Interviewer: The target is pyruvate kinase from Bacteroidota: MRQLQIGDKMYNVKQKGFNDFMRYSFSEVVELTKTLAVLKNGVRLINQPRTSFVEPIGYSVNKDKGTHWHLMTVDVIRKAQIENEKIAIHDWFEQKTFSLEEKRAIYKAFKISATEKIAALEAIK

The starting nanobody is: QVQLVESGGGVVQPGRSLRLSCAASGSISSLDFMGWYRQAPGKQRELVASILTNNGDKNYADSVKGRFTISRDNSKNTMYLQMNSLKPEDTAVYYCYALQIDDDDFGIAGFRTYWGQGTQVTVSS

Predicted complex (target, then binder):
Amino acid sequence: MRQLQIGDKMYNVKQKGFNDFMRYSFSEVVELTKTLAVLKNGVRLINQPRTSFVEPIGYSVNKDKGTHWHLMTVDVIRKAQIENEKIAIHDWFEQKTFSLEEKRAIYKAFKISATEKIAALEAIK
Amino acid sequence: QVQLVESGGGVVQPGRSLRLSCAASGSISSLDFMGWYRQAPGKQRELVASILTNNGDKNYADSVKGRFTISRDNSKNTMYLQMNSLKPEDTAVYYCYALQIDDDDFGIAGFRTYWGQGTQVTVSS
């Protein structure tokens, strides 16, 4: 791993909740001290090039050795979009109160349709 | 607010080359990721090539490695896809794509995505 520079884009990933969702957080290096890189979100990373090149550990948060951030890659952006969408959908359903009429509509749309789709697939095979 | 406009599509014979252009305008300094997707008839939209705006890190789909090259001209705010040794399998609508990762202040910040209108590439005898 290389020493962090101002403008480096970083990510952290944590398992969110009971459903094994992976929450991605992003930030950017905005300040360097002698030993630390400071992210826009206030996180302070140990910026020790020769002590930070153990893959897949990443850059340790100062005074929190169990938390790591990593340099952003193209691959991570795609993974993060998928996971954040799952979390947003889940959270929307958890917070919405459905009327009985809405529940009937959802039940008809998904339970009956899934049954019909399964029956159609079985008829082909 | 970002607008993307593609050009350079057309009909070519197998083995020939095309160069796609994507002109970007608006708040382009905030973009984190740019790239090209394609969608062939009956297939899902797939990432073809991409670039991180902060460091120029690039990635390619396996099916196009060694044949396609993504590049940017920052003076013209234009991204290019050089497509060499074209095959019939490359026939698709090609979309310019850009992504902004929203502020980390809210923790749920999603991605703002921007798409061009698409340009048709047809490779046939």

Designer: Every structure and outcome here is computed, so treat each as plausible but untested by experiment.

Interviewer: Numbering each chain sequentially, what does L31W+D32E do in the binder's CDR1?

Designer: It gives a predicted loss. Both side chains grow, but neither the start nor the mutant is placed reliably on the target, so contacts cannot explain it.

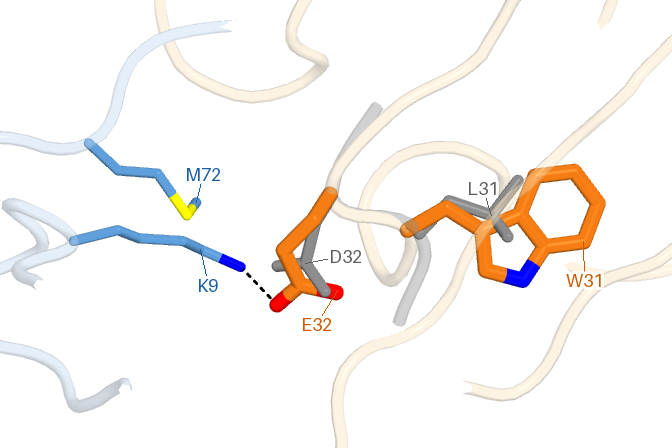
L31W+D32E with target K9 and M72; old side chains are gray, new ones orange and target residues blue. In every panel, a dashed line is a polar contact in that particular model; the description keeps to bonds found in a majority of the models.

Interviewer: And N54S+F111T, in CDR2 and CDR3?

Designer: Also a predicted loss, so we keep the start. An amide and an aromatic ring give way to small hydroxyl side chains, again with no dependable binding mode to interpret.

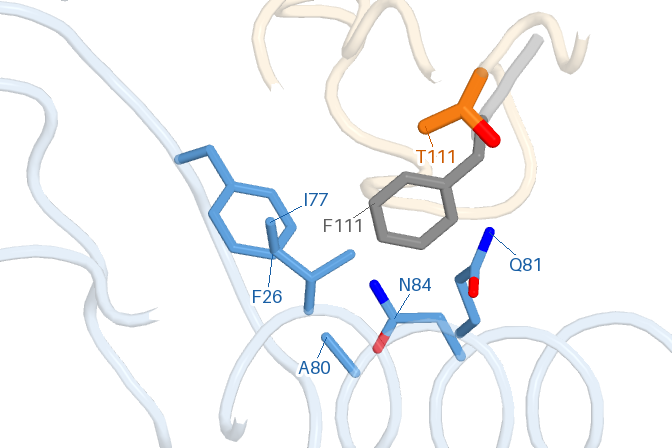
F111T with target F26, I77, A80, Q81 and N84.

Interviewer: What about A109P in CDR3?

Designer: That is a predicted gain, and it becomes the working design. The nanobody now takes a defined position, with P109 against target Y24 and F26 and its backbone hydrogen-bonded to target N84. Proline sits well against aromatic rings and restricts the backbone, so it may hold the loop in a shape that fits.

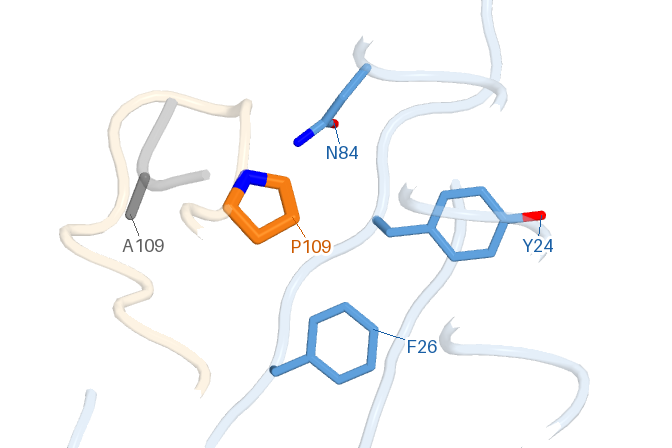
A109P with target Y24, F26 and N84.

Interviewer: How does L99F+F111G fare on that background?

Designer: The predicted loss is large. In the working design, CDR3's L99 touches target I77, and F111 lies along a target helix at A80, Q81 and N84. The mutant has no settled position. Glycine would leave that helix uncovered, and phenylalanine may crowd position 99; either could be responsible.

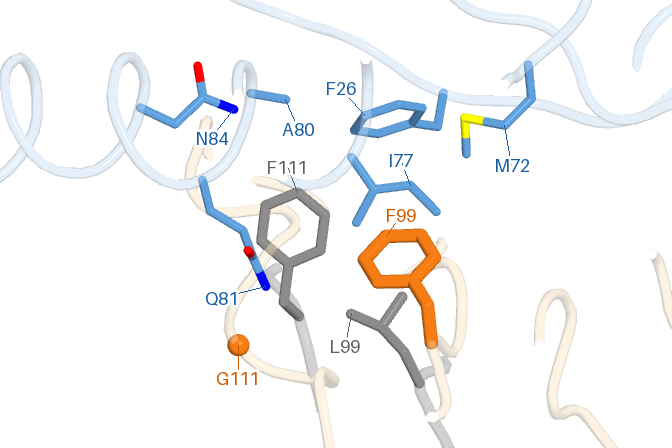
L99F+F111G with target residues including I77, A80, Q81 and N84.

Interviewer: And T53Q+P109I?

Designer: Another large predicted loss, with no reliable placement. T53 in CDR2 only grazes target K9, whereas P109 meets two target aromatics, so I suspect the proline's removal. Isoleucine is hydrophobic too, but cannot constrain the backbone as a ring does.

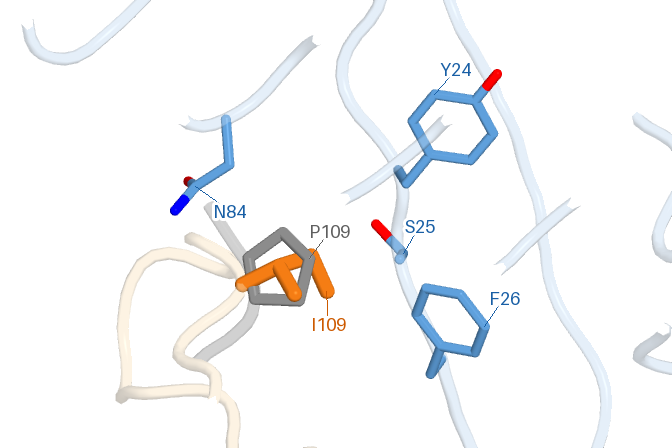
P109I with target Y24, S25, F26 and N84.

Interviewer: What happens with L99V+G107V?

Designer: A loss is predicted, and the binding mode becomes uncertain. Valine may fit target I77 less well than leucine does. Binder G107 just brushes target R23 and Y24, but a branched side chain there could distort the loop.

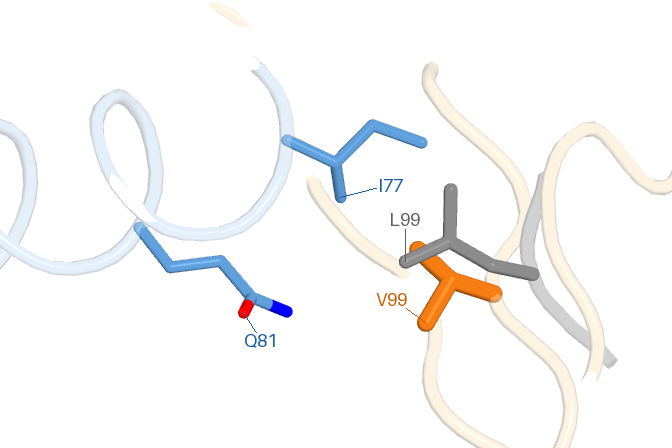
L99V with target I77 and Q81.

Interviewer: And I101S+P109D, both in CDR3?

Designer: They bring a large predicted loss. Binder I101 rests against target F26 and I77, sharing the former with P109. With both made polar, the nanobody finds no convincing position, plausibly because serine covers little of this hydrophobic patch and aspartate is costly to bury.

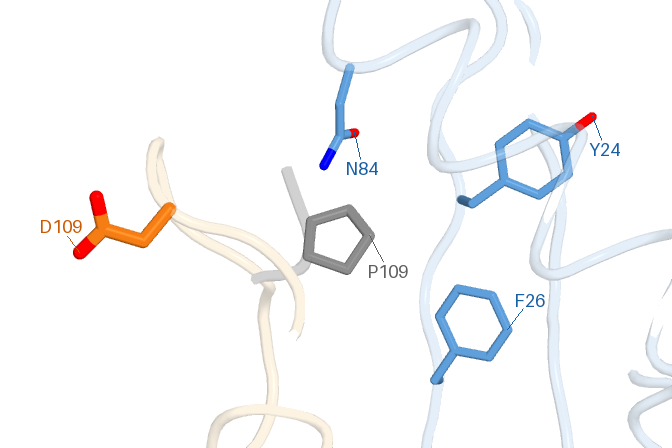
P109D, laid onto the earlier design's pose, with target Y24, F26 and N84.

Interviewer: What about L99F+I108P?

Designer: It comes out as a predicted loss. Binder L99 meets target I77, and I108 meets target N84 and I87, but the mutant's contacts cannot be trusted. A second proline beside P109 may bend the loop unfavorably, though phenylalanine at 99 is also suspect.

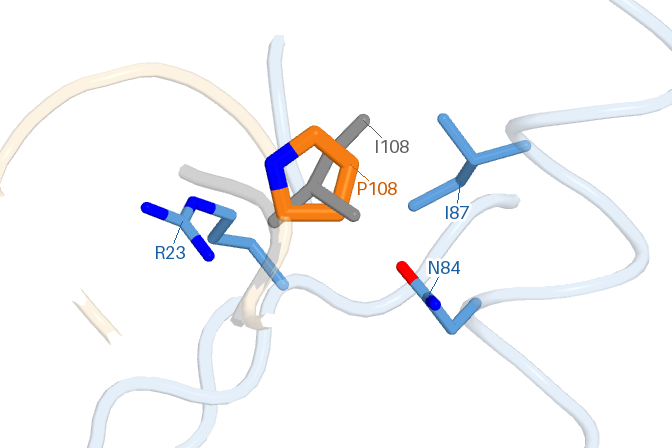
I108P with target R23, N84 and I87.

Interviewer: And N54S+I108L?

Designer: The prediction is essentially unchanged, so the working design stays. Serine keeps asparagine's contact with target K9, and leucine keeps isoleucine's with target N84 and I87. Both positions seem to tolerate these conservative swaps.

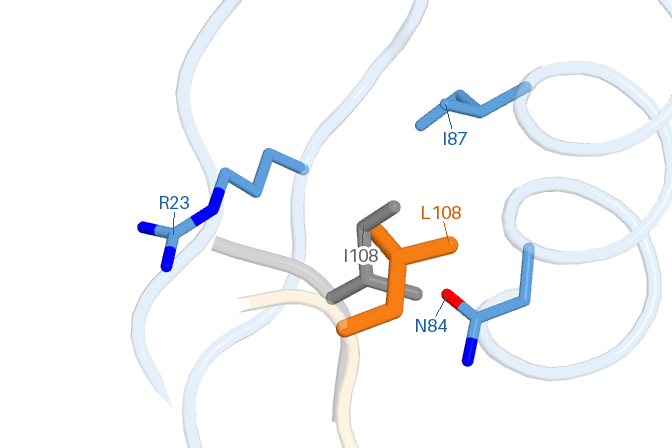
I108L with target R23, N84 and I87.

Interviewer: How about N59F+L99P?

Designer: That pair suffers a large predicted loss. N59 in CDR2 sits against target V74, and L99 against target I77; afterwards no clear arrangement emerges. Proline could disrupt the backbone at the base of CDR3, and phenylalanine may be too bulky at 59.

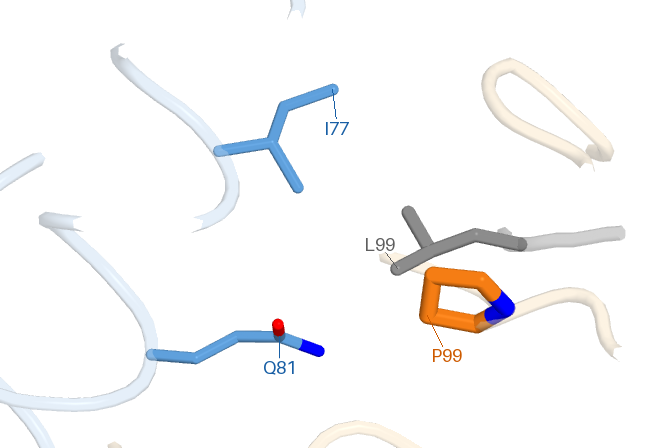
L99P with target I77 and Q81.

Interviewer: And N59Y+F111Y?

Designer: Again the predicted loss is large, and the placement unreliable. Another aromatic replaces the small amide beside target V74, while binder F111 acquires a hydroxyl that may not fit against target A80, Q81 and N84. The two effects cannot be separated.

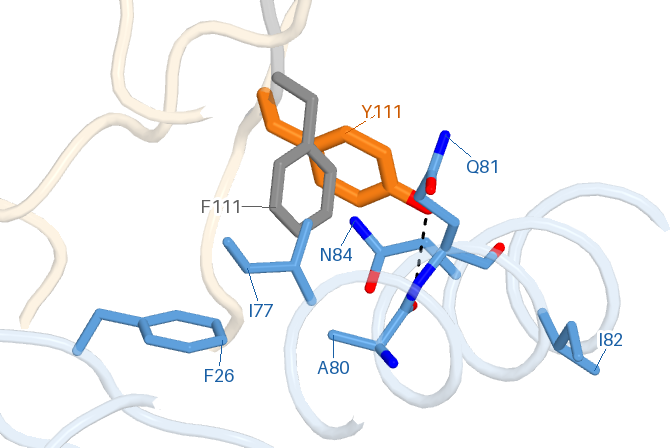
F111Y with target residues including F26, A80, Q81 and N84.

Interviewer: What does L99I do alone?

Designer: It produces a predicted loss. Leucine's contact with target I77 gives way to an uncertain binding mode. Isoleucine has the same size but branches closer to the backbone, so shape appears to matter here. That fits the losses in mutants carrying valine, phenylalanine or proline at 99.

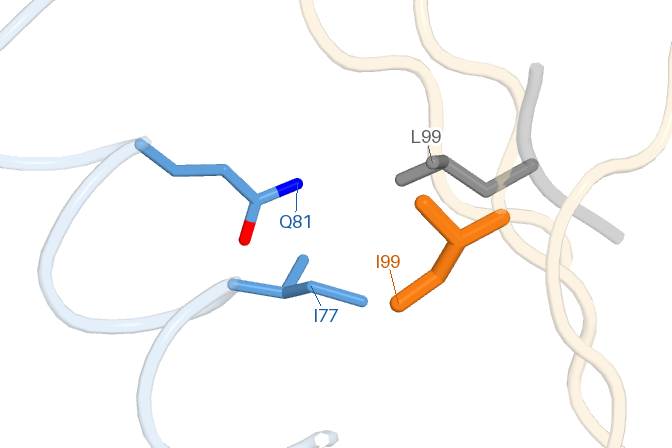
L99I with target I77 and Q81.

Interviewer: And L52R+I108V?

Designer: A large loss is predicted. L52 in CDR2 nestles against target M72, T73 and V74, and the mutant no longer docks convincingly. A long, charged arginine probably suits that mostly nonpolar spot poorly, although the shorter valine might also lose reach toward target I87.

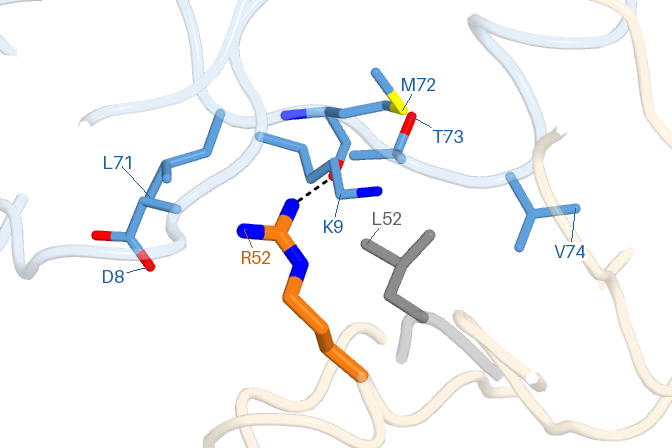
L52R with target residues including K9, M72, T73 and V74.

Interviewer: What about S30G+F33L in CDR1?

Designer: This is a large predicted gain, and both mutations join the working design. Position 30 has no consistent target contact before or after. L33 touches target V74 and I77, just as phenylalanine does. The smaller leucine may fit these aliphatic residues better, or glycine may relax the loop; the contacts don't settle which.

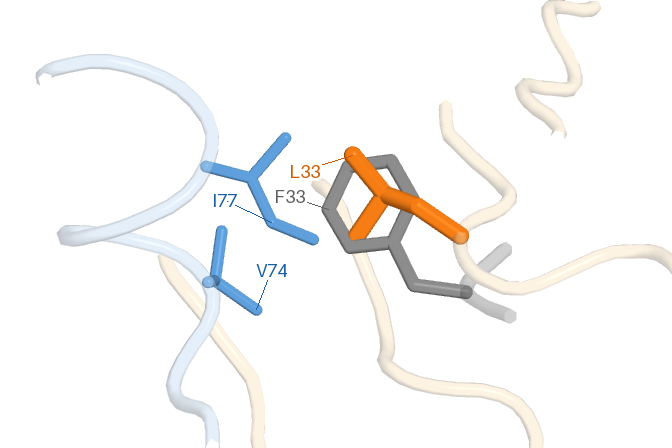
F33L with target V74 and I77.

Interviewer: And K58S+D105I?

Designer: A predicted gain, so both are carried forward. In CDR2, position 58 only skims target V74 with either side chain. In CDR3, D105 grazes target N41, while I105 has no lasting partner. Two charges disappear from the interface's edge, but the contacts offer no clear explanation.

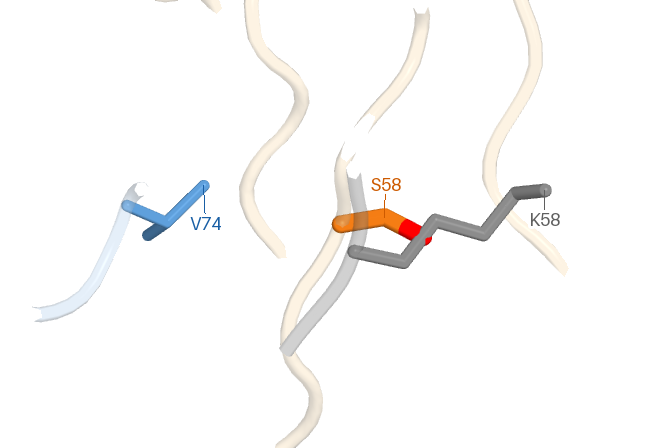
K58S with target V74.

Interviewer: How does S50D+P109F do?

Designer: It shows a predicted loss. Binder position 50 goes from brushing target V74 to forming a salt bridge with target R78, and binder F111 picks up target F26. But F109 keeps none of proline's contacts with target Y24, F26 and N84. Binder D104 also loses its packing and hydrogen bond with target S25, and G107 its backbone hydrogen bond with target Y24. The new salt bridge apparently cannot offset a displaced CDR3.

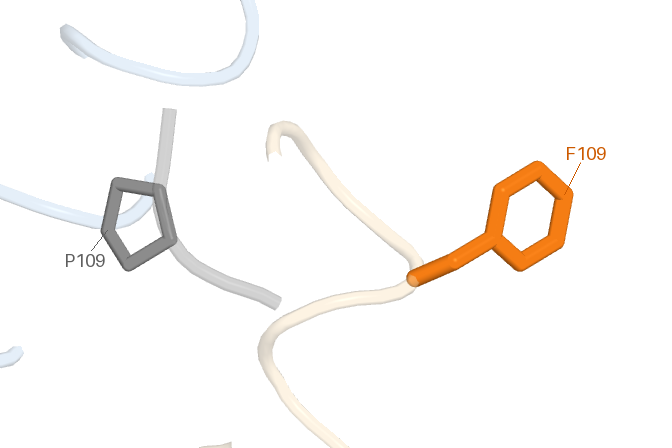
P109F, with the old binder laid onto the new pose and no target residue near enough to draw.

Interviewer: Which design comes out best overall?

Designer: The one carrying S30G+F33L+K58S+D105I+A109P. It is a large predicted gain over the start, with moderate confidence in its interface: QVQLVESGGGVVQPGRSLRLSCAASGSISGLDLMGWYRQAPGKQRELVASILTNNGDSNYADSVKGRFTISRDNSKNTMYLQMNSLKPEDTAVYYCYALQIDDDIFGIPGFRTYWGQGTQVTVSS

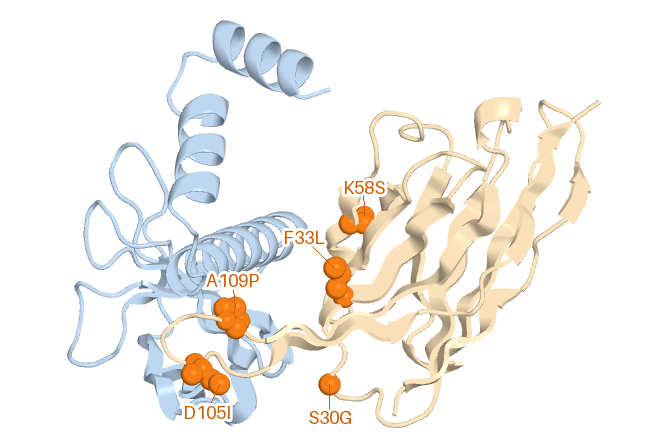
The final complex, with the target pale blue, the binder pale orange and side chains that differ from the start as orange spheres.

Interviewer: So what does this target want from a binder?

Designer: The predictions favor closely fitted hydrophobic side chains. In CDR3, that means proline at 109 against target Y24 and F26, leucine at 99 against target I77, and isoleucine at 101 spanning target F26, M72 and I77. Phenylalanine at 111 and isoleucine or leucine at 108 follow the target helix, while leucines at 33 and 52 cover the area around target V74.

Polar contacts surround this core in the final model. Binder D32 forms a salt bridge with target K9, and binder D57 and N59 hydrogen-bond to the target's V74 backbone and D75. Binder D104 and the backbones of F106 and G107 bond to the target strand from R23 to S25.

The predictions disfavor reshaping L99 or replacing P109. Less certainly, since these come only from paired mutations, they disfavor altering F111, aromatics at 59, and polar or charged side chains at 52 and 101.